Engineer: The target is adenylate kinase from the Patescibacteria group: MNIPKTLIVMGRSGSGKGTQIELLKKQIISNQREVYHFESGHLFRQMVKGDGYTSDRLRDIIKKGELVPDFLTDWLLVGDLVQNLDDPEQILILDGYPRTLHQVDTLDRALDYYNRADDVVVIHIEVSEEEVRRRMTERGRTDDVDREAIENRITFYNEKVLPSLELLREKKNYKVFDIDGEGSVESIHQSIKEILQD

The starting nanobody, numbered sequentially along the chain, is: EVQLVESGGGLVQAGGFLRLSCELRGSTLTVRYMAWFRQAPGKEREFVAGMKRSPIYAEFVKGRFTISRDNAKSTVYLQMSSLKPEDTAIYFCARPFDTRDLEDLDNYAYWGRGTQVTVSS

Analyst: All structures and binding effects here are inferred by computation, not observed in experiments.

Engineer: I'd welcome your opinion on whether S27A, Y33W and Y110R together push the binder's affinity up or down.

Analyst: Far down, by prediction. In the starting binder's CDR1, Ser27 hydrogen-bonds to the target's Gln32, while Tyr33 rests against its Glu34 and hydrogen-bonds to its Gln90. Tyr110 in CDR3 only grazes the target. The variant has no reliable pose. Removing the hydroxyls could matter, but no single substitution can be blamed.

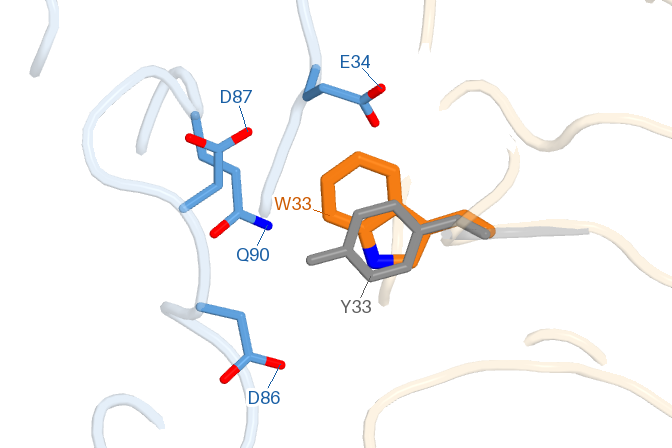
Y33W laid onto the earlier pose near target Glu34, Asp86, Asp87 and Gln90, with the old side chain gray, the new one orange and target residues blue. Dashes in these pictures mark polar contacts in a single prediction; the text goes by what most predictions agree on, which may be fewer bonds.

Engineer: True or false: T99A would boost affinity.

Analyst: False; predicted affinity goes down. Thr99 in CDR3 pairs backbone to backbone with Val35, in a target strand, and its hydroxyl hydrogen-bonds to that backbone and to the target's Gln90. Alanine has no hydroxyl, which may explain why the placement becomes uncertain.

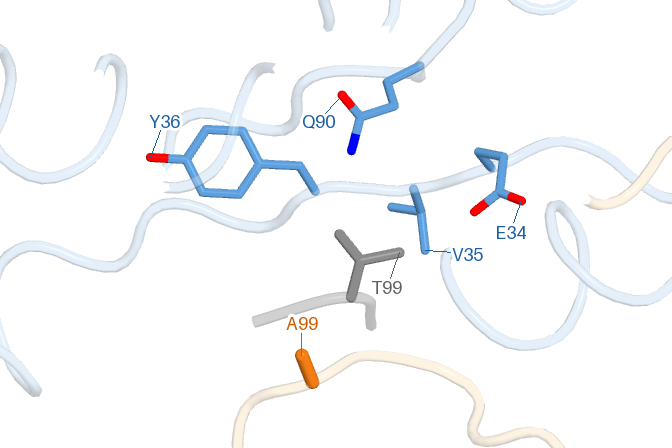
T99A beside target Glu34, Val35, Tyr36 and Gln90.

Engineer: Is binding impaired by Y33K with P96I?

Analyst: Yes, severely, in the prediction, and no convincing pose emerges. Lysine might seem to suit the target's acidic Glu34, but it gives up Tyr33's ring and hydroxyl. Pro96 only brushes the target's Ile29, though its rigidity may shape CDR3. Either loss could be responsible.

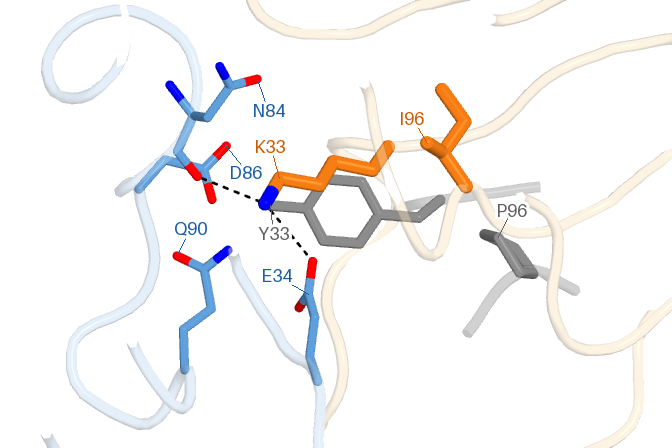
The Y33K and P96I variant around target Glu34, Asn84, Asp86 and Gln90.

Engineer: Tell me if Y33H, R100K and A109V compromise binding.

Analyst: Yes, predicted binding is heavily compromised, with no dependable pose. Arg100 in CDR3 lies against the target's Tyr36 and Asn84, hydrogen-bonds to its His37 backbone and forms a salt bridge with its Asp80. Lysine keeps the charge but lacks the flat, branched tip. Tyr33 and Ala109, which touches the target's Ile29, change too, so the cause is unresolved.

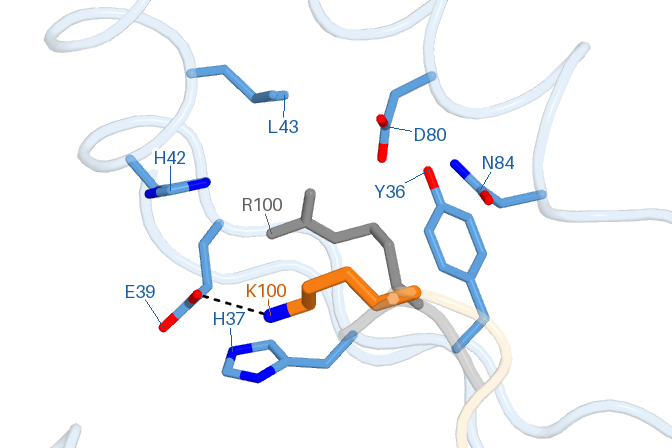
R100K near target Tyr36, His37, Asp80 and Asn84.

Engineer: Is D98R tolerated without loss of affinity?

Analyst: No, a large loss is expected. Asp98 in CDR3 forms a salt bridge with the target's Lys25 and hydrogen-bonds to its His37 backbone. The variant has no trustworthy pose, plausibly because arginine brings a long, positive side chain next to that lysine.

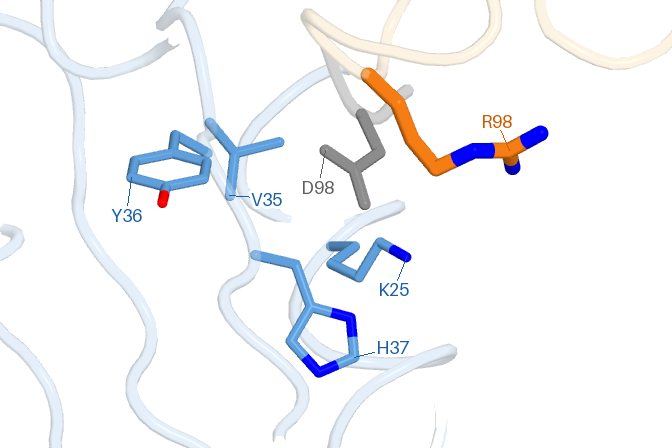
D98R near target Lys25, Val35, Tyr36 and His37.

Engineer: Do V31A, F97R and R100S together push affinity up or down?

Analyst: Down, as modelled, and the pose is uncertain. The binder's Val31 has no stable contact, but Phe97 in CDR3 lies against Lys26 and Ile29 on a target helix. Arginine there would put positive charge by a lysine, while Ser100 is probably too short to reach the target's Asp80. Their effects can't be separated.

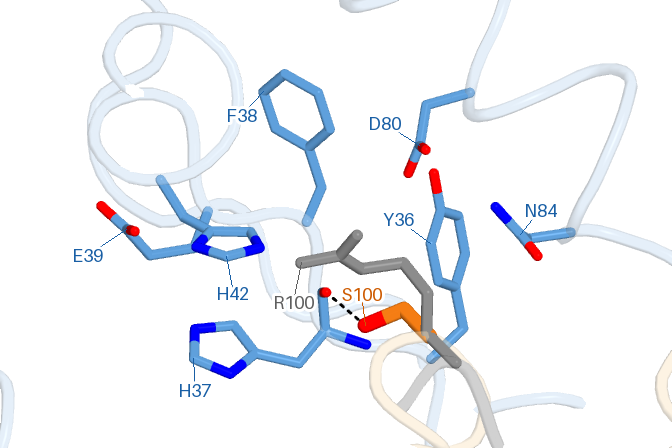
R100S near target Tyr36, His37, Asp80 and Asn84.

Engineer: True or false: S27N, K52S and F97L would raise affinity.

Analyst: False; computed affinity stays about level. Leu97 covers the target's Lys26 and Ile29 as phenylalanine did, so a ring seems dispensable. Asn27 loses the bond to the target's Gln32, and Ser52 in CDR2 drops a faint contact with its Asn84. The binder's Tyr33 gains a hydrogen bond to the target's Asp86, while a few other contacts fade. The starting design remains the best design so far.

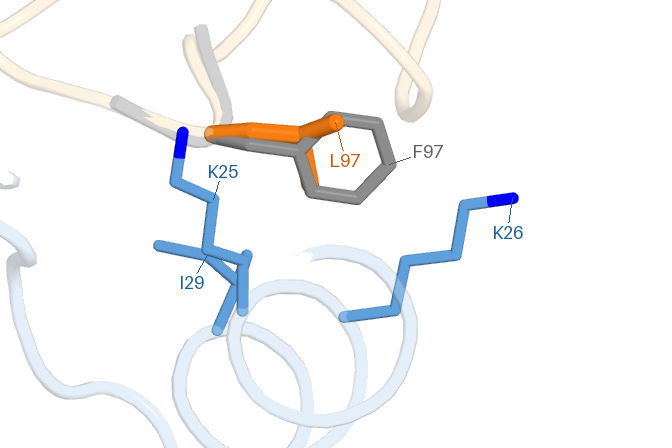
F97L beside target Lys25, Lys26 and Ile29.

Engineer: Is binding impaired by L29F with F97L?

Analyst: Not at all; it's predicted to be enhanced. In CDR1, Phe29 keeps leucine's contacts with the target's Ile29, Gln32 and Arg33, and its larger ring also reaches Glu34. Leu97 adds the target's Lys25 to its neighbours, and the binder's Lys52 gains a hydrogen bond to the target's Asn84. Broader packing may explain the gain. Both substitutions carry forward in the best design so far.

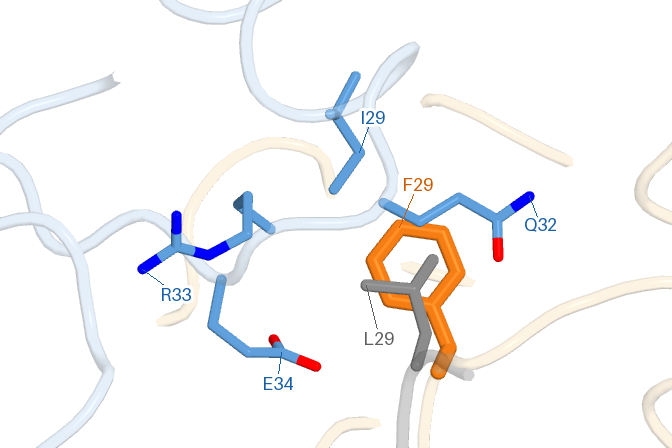
L29F beside target Ile29, Gln32, Arg33 and Glu34.

Engineer: Tell me if adding D98N compromises binding.

Analyst: It doesn't; it greatly strengthens predicted binding. Asn98 gives up the salt bridge with the target's Lys25 but keeps the hydrogen bond to its His37 backbone. CDR1 also resettles: Thr28 releases the target's Gln32 and Phe29 leaves its Ile29, while the backbones of Arg32 and Tyr33 bond to its Glu34. Since arginine fared badly at 98, I infer that a compact polar group suits this spot and needs no charge. D98N is kept.

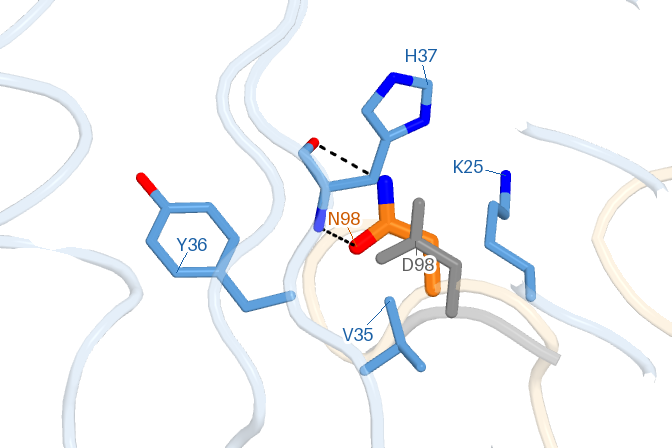
D98N near target Lys25, Val35, Tyr36 and His37.

Engineer: Are V31P, S54T and A109D tolerated without loss of affinity?

Analyst: Yes, and modelled affinity even improves. Ala109 only skimmed the target's Lys26, whereas Asp109 forms a salt bridge with it. The binder's Arg95 also gains a hydrogen bond to the target's Gln32. Pro31, like valine, just grazes the target's Glu34, and position 54 in CDR2 still has no lasting contact. The charge pair is a plausible cause, but isn't tested alone. All three join the best design so far.

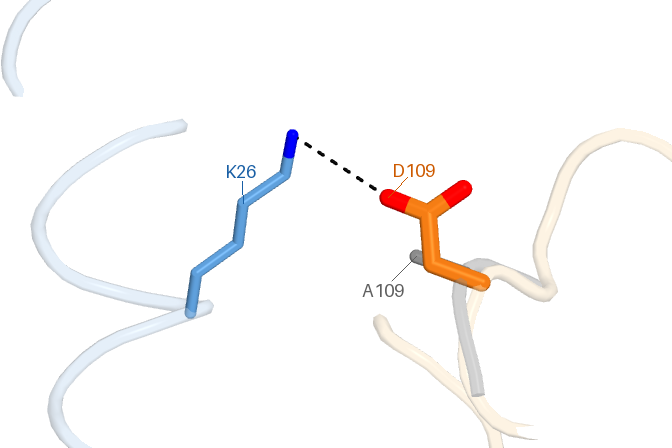
A109D beside target Lys26.

Engineer: What's your opinion of R95F with T99S: affinity up or down?

Analyst: Down, the prediction says. Arg95 in CDR3 hydrogen-bonds to the target's Gln32 and the backbones of its Ile29 and Arg33. Phenylalanine rests against the target's Ile29 and Glu34 but cannot make those bonds. Ser99 preserves threonine's hydrogen bonds yet loses its packing against the target's Glu34 and Val35, presumably for lack of the methyl. Either change could contribute.

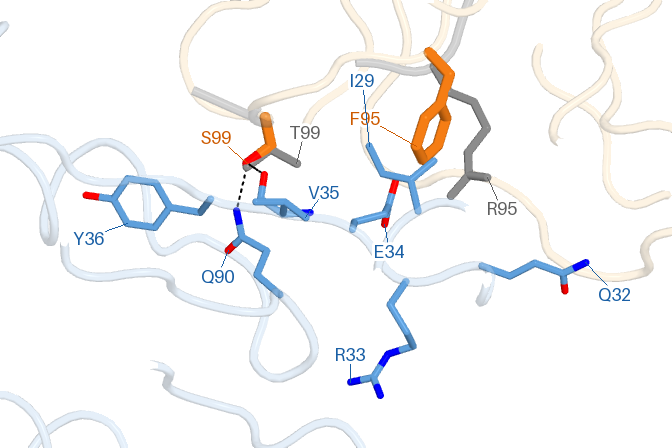
T99S and R95F among target Ile29, Gln32, Arg33, Glu34, Val35 and Gln90.

Engineer: True or false: S27H with Y33N would boost affinity.

Analyst: False; expected affinity falls sharply. His27 only brushes the target's Gln32, as serine did. Tyr33 by now spans the target's Glu34, Asp86, Asp87 and Gln90, hydrogen-bonding to Asp86 and Gln90. Asn33 holds only Glu34, so its shorter reach is the likelier cause. New bonds from the binder's Gly26 and Thr28 to the target's Gln32 apparently don't compensate.

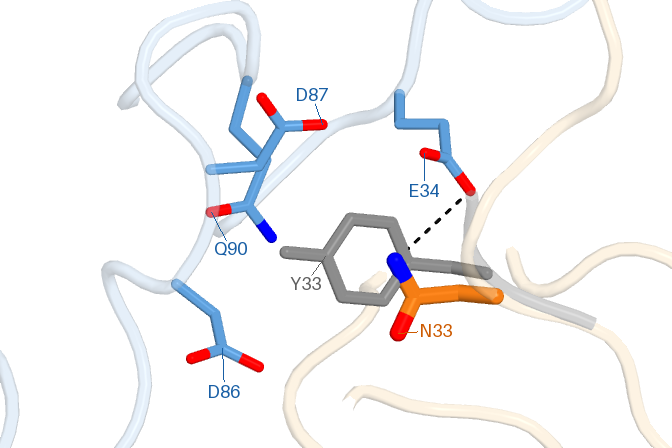
Y33N near target Glu34, Asp86, Asp87 and Gln90.

Engineer: Is binding impaired by P31I with T99R?

Analyst: Yes, strongly, according to the prediction, and no credible pose remains. The binder's Pro31 has little contact, though it may stiffen CDR1. Thr99 fits closely against the target's Glu34 and Val35, where arginine would remove the hydroxyl and probably crowd the strand. That is an inference, since both changed together.

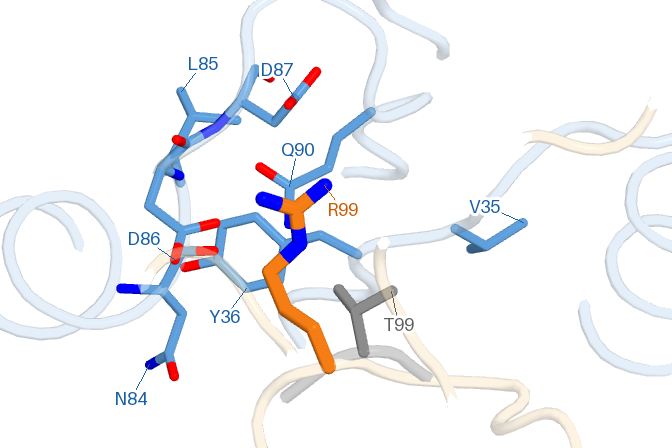
T99R laid onto the earlier pose near target Val35, Tyr36, Asp86 and Gln90.

Engineer: Tell me if F29L with Y33A compromises binding.

Analyst: Yes, computed binding is badly compromised. Leu29 still touches the target's Gln32 but loses phenylalanine's contact with its Glu34. Ala33 keeps the backbone bond to that Glu34 and none of tyrosine's side-chain contacts.

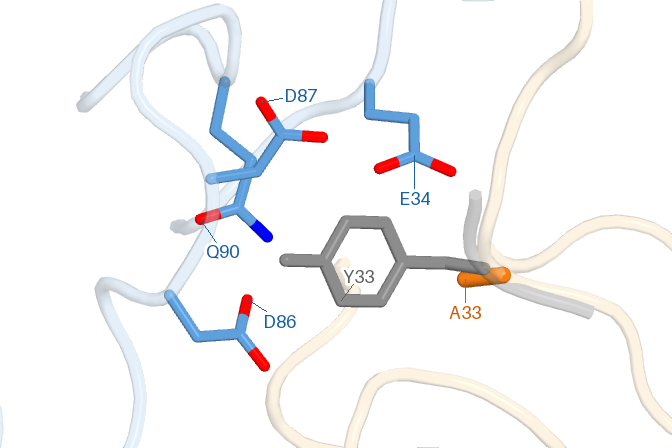
Y33A near target Glu34, Asp86, Asp87 and Gln90.

Engineer: Is F29L alone tolerated without loss of affinity?

Analyst: No, predicted affinity drops, though less than with Y33A included, which suggests tyrosine matters in its own right. Leu29 again misses the target's Glu34, and the binder's Arg32 and Tyr33 lose their backbone bonds to it. The phenylalanine ring may help seat CDR1 against the strand.

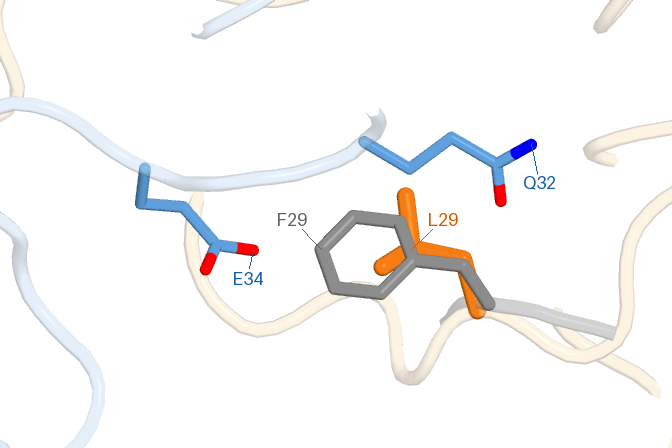
F29L beside target Gln32 and Glu34.

Engineer: Which design is best overall?

Analyst: The one combining L29F, V31P, S54T, F97L, D98N and A109D. It has a confidently modelled interface and is predicted to bind far better than the start: EVQLVESGGGLVQAGGFLRLSCELRGSTFTPRYMAWFRQAPGKEREFVAGMKRTPIYAEFVKGRFTISRDNAKSTVYLQMSSLKPEDTAIYFCARPLNTRDLEDLDNYDYWGRGTQVTVSS

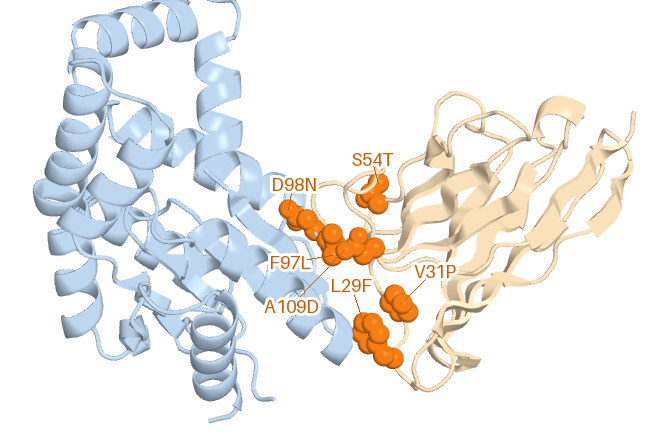
The final complex, with the target pale blue, the binder pale orange and side chains that differ from the start as orange spheres.

Engineer: What does this target want from a binder?

Analyst: The predictions favor a binder that grips the target's Glu34 to His37 strand. CDR1 supplies an aromatic ring at 29 and tyrosine at 33, whose length and hydroxyl reach the target's Asp86 and Gln90. CDR3 supplies compact, neutral asparagine at 98 and threonine's hydroxyl and methyl at 99.

Around that core, with less isolated evidence, they favor hydrogen-bonding arginine at 95 and a hydrophobic residue at 97 against the target's Ile29. Complementary charges complete the interface: the binder's Arg32, Arg100 and Asp109 pair with the target's Asp87, Asp80 and Lys26, respectively.

They argue against shrinking 29, replacing Tyr33 or Thr99, and putting arginine at 98. They also caution against assuming that every salt bridge is worth keeping, since the largest predicted gain gives one up.